Substitutions in a minibinder against NAD(P)H-quinone oxidoreductase subunit I

Target sequence: MSKIKGAIVVDEARCKGCNLCVTACPTHTLALTTGEVNHKGYAFCRDVAGACIGCASCAIVCPDGCITVYRKKMD

Starting binder sequence: EDMAAEFMELAEIFGGKENDNGGIKVSGFKILLKAASSDEVRELYDKATSEPTNHELYLKFFKEAKKRVKSKDYKKLANFFIKILRLAIANQ

Modelled complex:
Amino acid sequence: MSKIKGAIVVDEARCKGCNLCVTACPTHTLALTTGEVNHKGYAFCRDVAGACIGCASCAIVCPDGCITVYRKKMD
Amino acid sequence: EDMAAEFMELAEIFGGKENDNGGIKVSGFKILLKAASSDEVRELYDKATSEPTNHELYLKFFKEAKKRVKSKDYKKLANFFIKILRLAIANQ
């Protein structure tokens, strides 16, 4: 049985903390930072659970185009 | 479950090609902004991105873009965003 492991890279400087990527993530891998902001004062999204499946929903919904999604077939 | 499959379908239609390093980078906002080609939609995009926690502005953007696009694939993308934004607003 095949398993796909995803990874995301977030351009933290461009993220404005809209939370859409968190809402869209089906595995709840992403969260906005708490107590940490980028240089513009926005919370930004970060992988907090390591459960990404590579669906790219977070990239699609990002209004600022901050997210790149990588997929790797495991096994 | 159903949403994950829908996400992958949309990513394949609109930007599932990998870049040189194998990364997928696609923005449904920019796709619809270009497809709608309207000053009103552009103004909503600019306002929404300047107020990133005001999800109602994003919702207005997608509703107006949906009215102006003709492709069933663009309409499907817009409907998907409307669904996501209603969830985001409900959770505020």

The target is a bacterial protein annotated as NAD(P)H-quinone oxidoreductase subunit I, chloroplastic, or possibly one domain of it. The 92-residue binder covers a largely nonpolar site that includes target L20, A24, C55, I60, V61 and P63, bordered by the charged K16, D64 and R71. All structures here are computer models, and effects on binding are predicted from them rather than measured. Each mutant adds binder substitutions to the best design so far.

The first mutant combines H55P and L85V. Binder H55 hydrogen-bonds to the backbone of target C18, and both H55 and L85 lie against target L20. Predicted binding is about the same, so the starting design stays. Proline makes no steady target contact and valine only grazes L20, which suggests that the original contacts are dispensable in this setting.

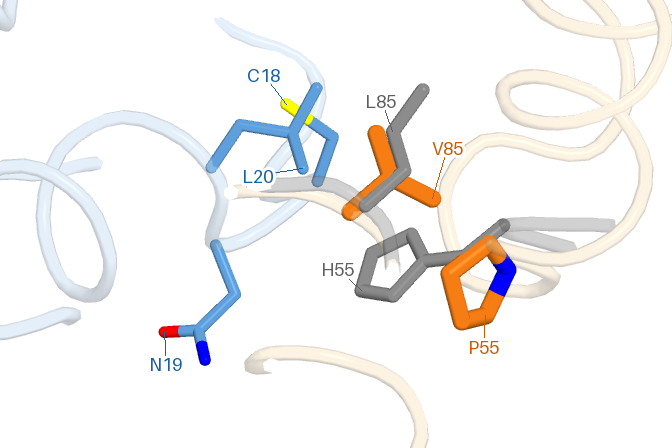
H55P and L85V beside target C18, N19 and L20, with old side chains in gray, new ones in orange and target residues in blue. Dashes in these pictures mark polar contacts in a single prediction; the text goes by what most predictions agree on, which may be fewer bonds.

I24K and K25R alter the loop before binder helix 2. I24 touches target A56 and R71 and forms a backbone hydrogen bond with V69, while K25 sits near the like-charged target R14. The pair leaves predicted binding essentially unchanged and is set aside. K24 loses the packing but keeps the backbone bond, R25 bonds to the backbone of target G65, and binder E12 gains a salt bridge with target R71. These polar gains may offset the lost packing.

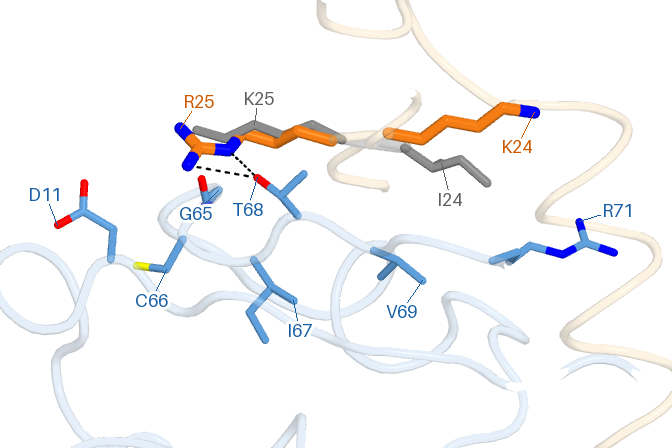
I24K and K25R with target residues including G65, V69 and R71.

N79T changes a helix 5 residue that has no steady contact with the target. No appreciable effect on binding is predicted, and N79 is retained. Threonine also stays clear of the target, the likely explanation, although binder V26 and A88 lose their contacts with target I60 and T23.

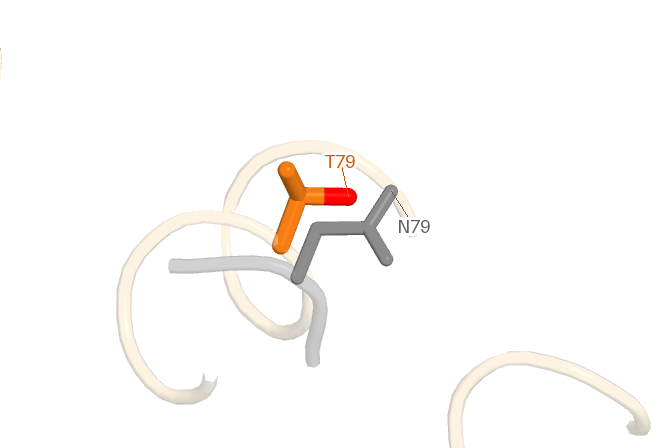
N79T, with no target residue near enough to be drawn.

Also in helix 5, F81N replaces a ring resting on target I60 and V61, and L85V shortens a side chain touching target L20. This mutant is predicted to bind more tightly and becomes the best design so far. N81 only brushes I60 and V61, V85 still meets L20, and binder I84 and K30 gain contacts with target V61 and D64, respectively. Removing bulk may let the helix settle differently. The earlier neutral mutant containing L85V hints at a role for F81N, but neither substitution is tested alone.

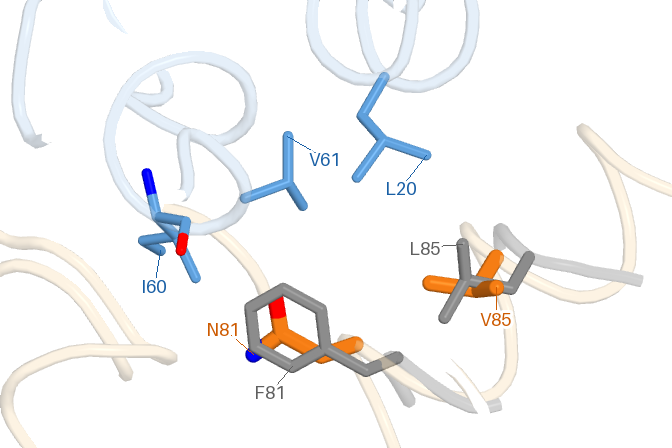
F81N and L85V with target L20, I60 and V61.

I24N is paired with T49L. Binder I24 touches target R71 and bonds to the V69 backbone, and the backbone of T49, in helix 3, bonds to target K16. The pair is predicted to weaken binding greatly and is dropped. The binder can no longer be placed reliably, so new contacts cannot be described. A short polar residue at position 24 might unsettle the loop, though its effect cannot be separated from that of T49L.

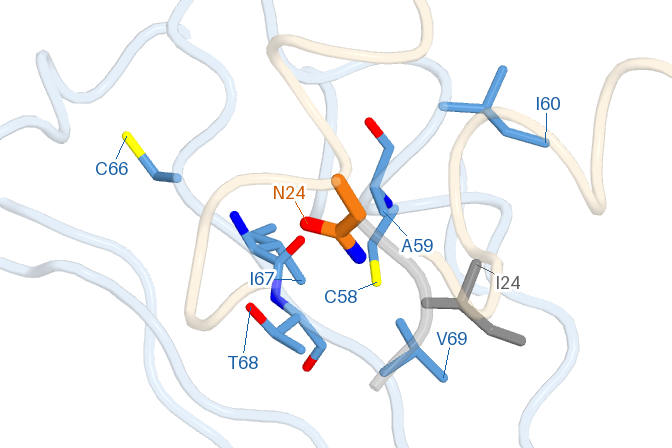
I24N laid onto the earlier design's pose, with target residues including I60, I67 and V69.

F29V and T49H come next. F29, in helix 2, spans target L20, V61, C62 and P63, while T49 makes its backbone bond to target K16. Predicted binding holds level, and neither is kept. V29 reaches only P63. H49 preserves the K16 bond, leans on P63, and hydrogen-bonds to target D64 and the P63 backbone, which loses its bond to binder Y45. Gains and losses may cancel.

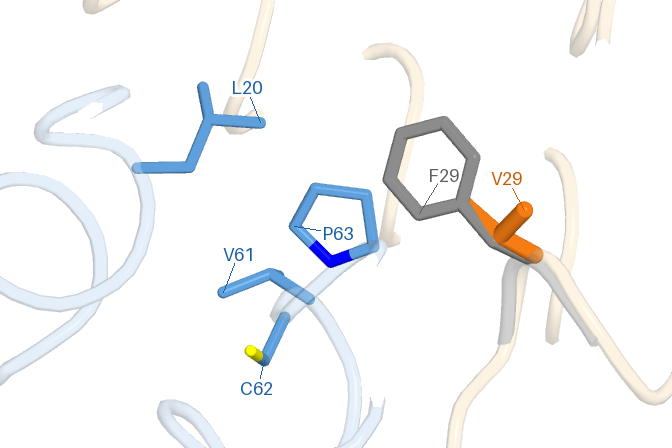
F29V with target L20, V61, C62 and P63.

M8L replaces a helix 1 methionine that contacts target I4 and C55. The mutant is predicted to bind about as tightly, so M8 remains. Leucine keeps C55 and exchanges I4 for target R71, suggesting that either medium-sized nonpolar side chain can cover this patch.

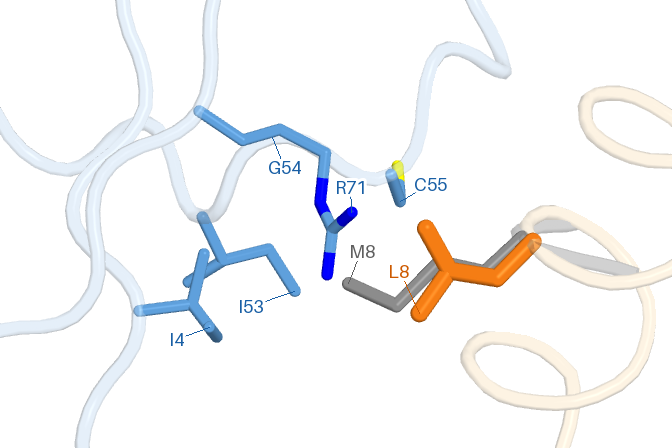
M8L with target I4, I53, G54, C55 and R71.

K25G and T53N affect loop residues with only glancing contacts, K25 with target G65, I67 and T68, and T53 with target G17. Together they are predicted to diminish binding sharply, and both are discarded. Modelling yields no dependable arrangement of the complex, and the slight original contacts do not explain so large an effect. Glycine may make the loop beside binder I24 too flexible, but T53N could also contribute.

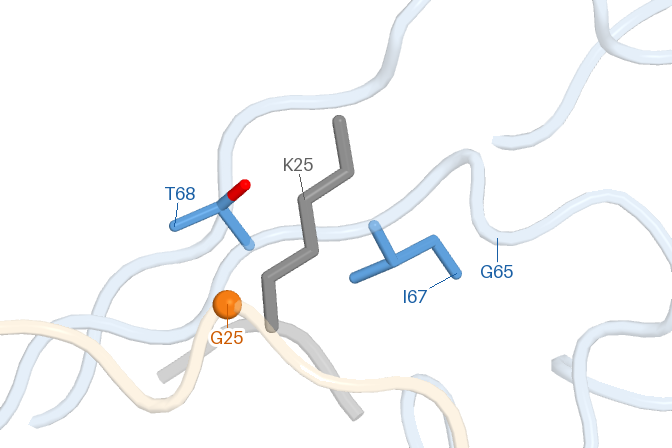
K25G with target G65, I67 and T68.

L87T puts a smaller, more polar residue where helix 5 meets target T23. It makes little difference to predicted binding and is not carried forward. Threonine still contacts T23, and binder V26 regains target I60, so the full length of leucine appears unnecessary here.

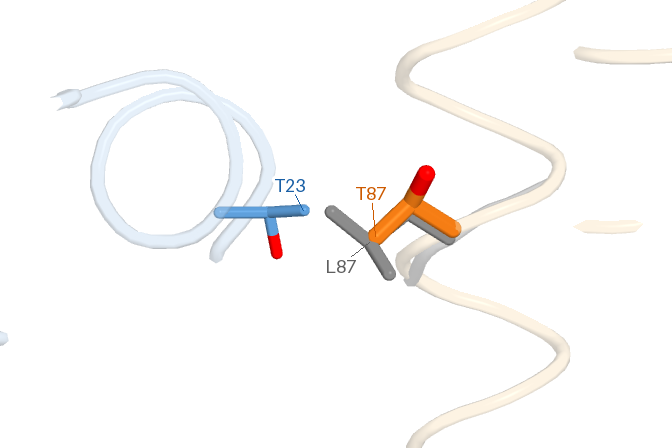
L87T beside target T23.

F29M exchanges the ring lying across target L20, V61, C62 and P63 for a flexible, unbranched side chain. The substitution is predicted to strengthen binding and joins the best design so far. Methionine retains only the P63 contact, and binder Y45 loses its bond to the P63 backbone, so added contacts cannot explain the gain. Methionine may fit this nonpolar surface with less strain than a rigid ring or a branched valine, although valine was tried only alongside T49H.

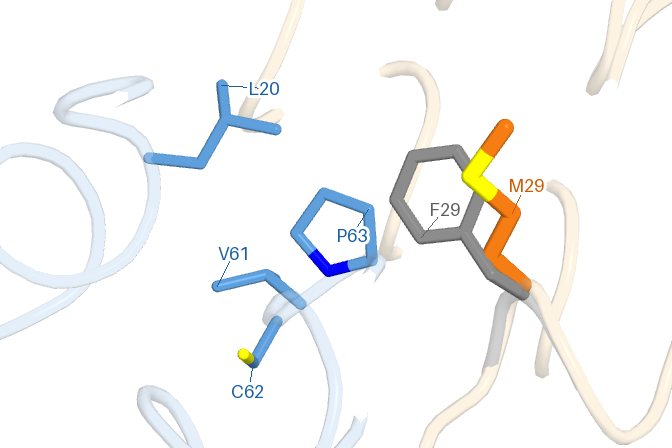
F29M with target L20, V61, C62 and P63.

D20E lengthens an acidic loop residue that just reaches target R71 and K72. Binding is predicted to stay much the same, and D20 is kept. Glutamate forms no lasting target contact, so neither acid seems to pair firmly with those basic side chains.

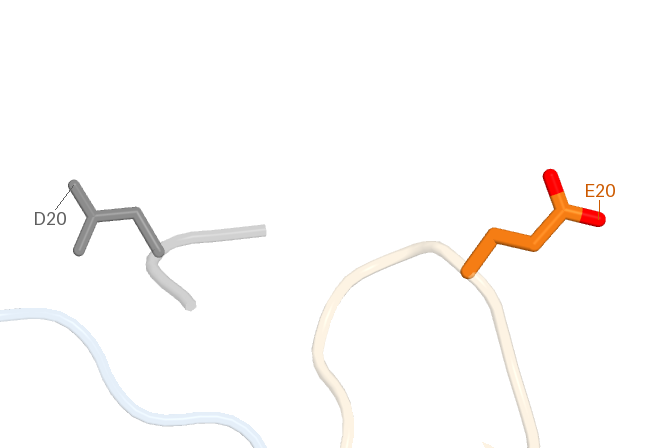
D20E, with the old binder laid onto the new pose and no target residue close enough to be drawn.

F7A removes a helix 1 ring that lies against target S57 and I60. It is predicted to boost binding and is carried forward. Alanine contacts target C55 and S57, while binder A4, I24 and H55 gain packing against target P26, V69 and L20, respectively. Binder M8 loses target G54. A methyl group probably suits this spot because it lets other parts of the binder seat more closely.

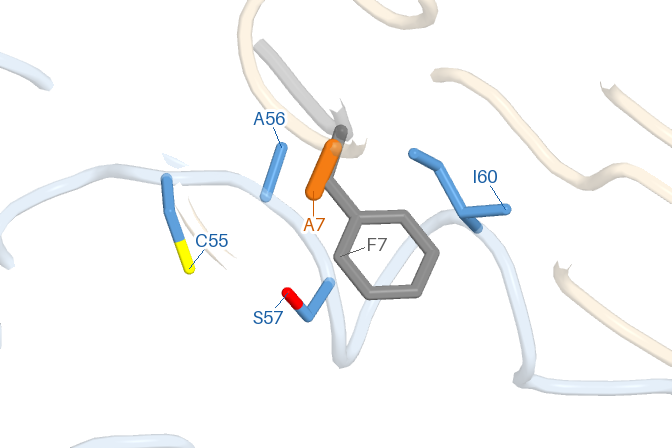
F7A with target C55, A56, S57 and I60.

N21I and T49E change a loop residue that skims target Y70 and the threonine whose backbone bonds to target K16. The prediction is for similar binding, and the pair is not adopted. I21 rests on Y70, binder N19 hydrogen-bonds to that tyrosine, and E49 adds a salt bridge to K16. Meanwhile, binder A7 loses target C55 and binder H55 loses target L20. Those losses, and the cost of stripping water from charged groups, may balance the gains.

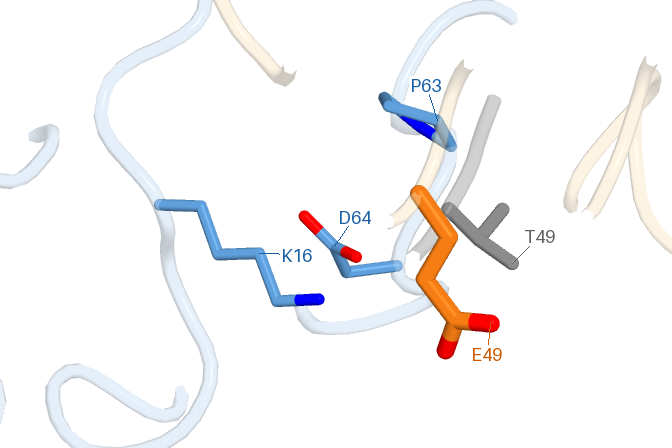
T49E with target K16, P63 and D64.

T49V swaps a hydroxyl for a methyl group on the residue bonded to target K16. Predicted binding is again unaltered, and threonine stays. Valine keeps the bond, as histidine and glutamate do, which fits an interaction made by the binder's main chain.

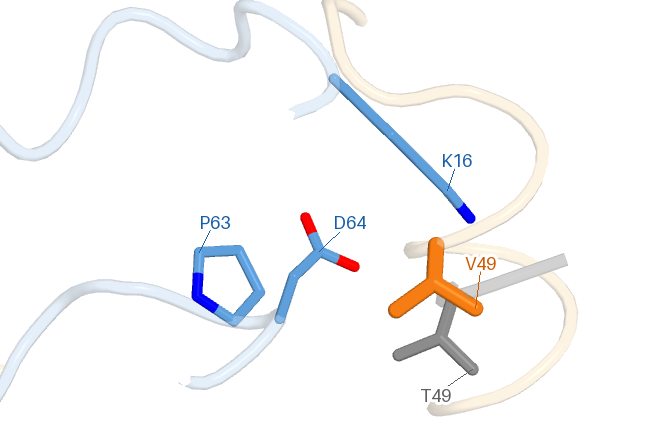
T49V with target K16, P63 and D64.

E1S is combined with S27N. Binder E1 lies at the fringe of target P26, and S27 hydrogen-bonds to the backbone of target C62. The mutant is predicted to bind more tightly and takes over as the best design so far. S1 remains marginal, while N27 gives up the bond and sits lightly along target A59, I60 and C62 through G65. Binder K30 is no longer close to target R14, which may ease charge repulsion. The contacts otherwise offer little explanation, and neither substitution can be credited alone.

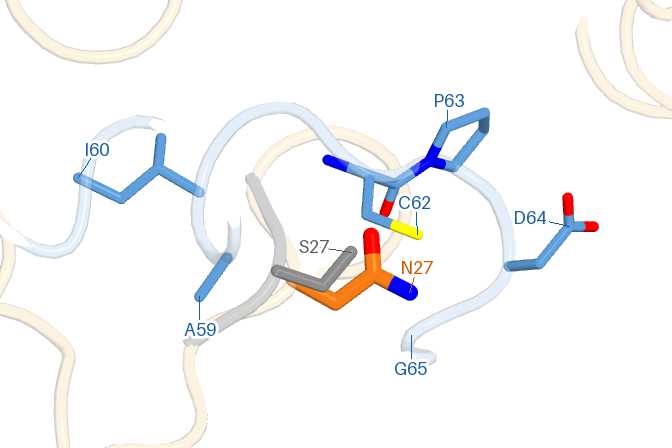
S27N with target A59, I60, C62, P63, D64 and G65.

H55W enlarges the helix 4 residue that bonds to the backbone of target C18 and touches L20. It is predicted neither to strengthen nor to weaken binding appreciably, so histidine is retained. Tryptophan reproduces both interactions, plausibly because it too offers a flat ring with an NH donor.

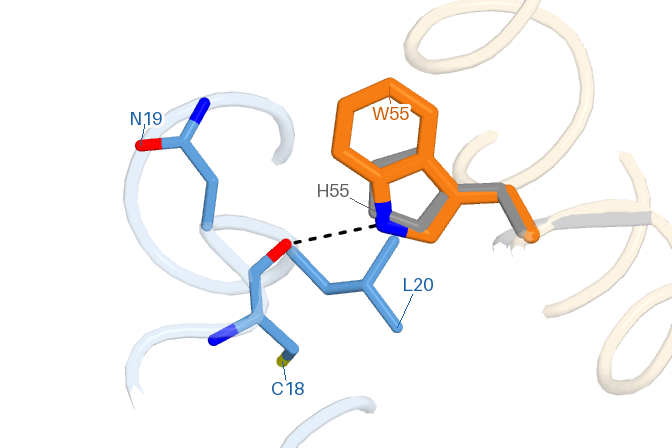
H55W with target C18, N19 and L20.

I24D and V26R introduce charges into the binder loop. I24 lies against target V69 and R71 and bonds to the V69 backbone, and V26 covers target I60. This mutant is predicted to bind far more weakly and is rejected. The binder shifts: D24 has no steady contact, R26 only grazes target A56 and I60, and helix 5 loses contacts with target L20, T23 and S57. Charge probably suits this nonpolar stretch poorly. The earlier tolerance of lysine at position 24 may reflect its long hydrocarbon stem, which aspartate and asparagine lack, but none was tried alone.

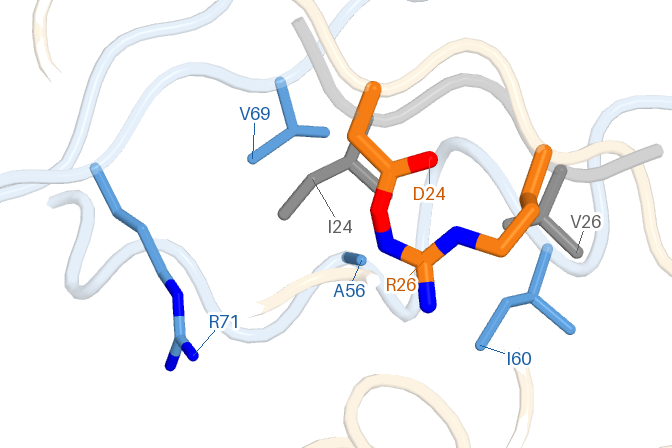
I24D and V26R with target A56, I60, V69 and R71.

L77F and N81G alter helix 5, where both original residues lightly touch target I60 and N81 also brushes target V61. The pair is predicted to weaken binding and is not kept. F77 and binder L10 now press against I60, but G81 makes no steady contact, and binder I24 and H55 lose packing with target V69 and L20. Glycine may destabilize the helix, or the new ring may hold the binder in a less favorable position.

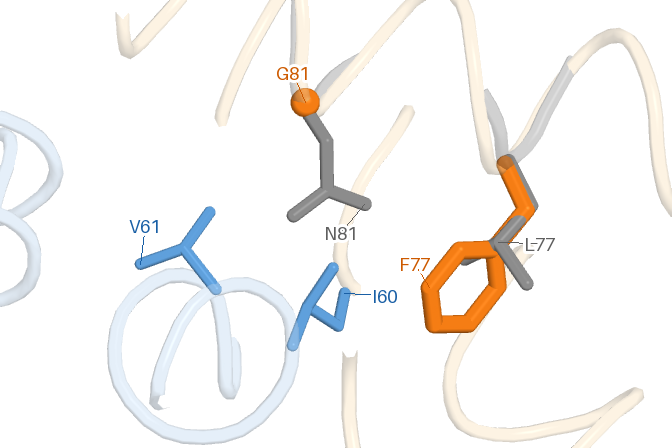
L77F and N81G with target I60 and V61.

The best design overall carries E1S, F7A, S27N, F29M, F81N and L85V. It is predicted to bind far more tightly than the starting design, and its interface is modelled with confidence.

Final binder sequence: SDMAAEAMELAEIFGGKENDNGGIKVNGMKILLKAASSDEVRELYDKATSEPTNHELYLKFFKEAKKRVKSKDYKKLANFNIKIVRLAIANQ

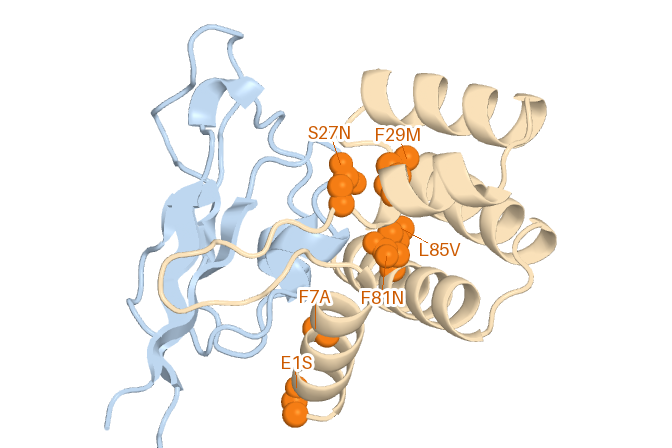
The final complex, with the target in pale blue, the binder in pale orange and side chains that differ from the start as orange spheres.

Against this target, the predictions favor a mostly nonpolar face without excess bulk. Binder A7 and M8 cover target C55, M29 meets target P63, and I84, V85 and A88 line the surface formed by target L20, T23, A24 and V61. The preferred design replaces phenylalanine with small alanine at position 7, flexible methionine at 29 and, together with V85, asparagine at 81. Aromatic residues still have a place, with binder Y58 on target L20 and P63 and binder F80 on target S57 and I60. At binder position 55, either histidine or tryptophan can bond to the target C18 backbone.

The predictions also favor preserving the binder segment from 24 to 28, where I24 and G28 form backbone hydrogen bonds with target V69 and I60, and I24 and V26 supply nonpolar packing. Binder position 49 reaches target K16 through its backbone and accepts several kinds of side chain. On the evidence of paired substitutions, the changes to avoid are short polar residues at binder position 24, glycine at 25, arginine at 26, and phenylalanine at 77 combined with glycine at 81. Mutants that add salt bridges at the rim bring no predicted gain in binding, so the fit of the central surface appears to matter more.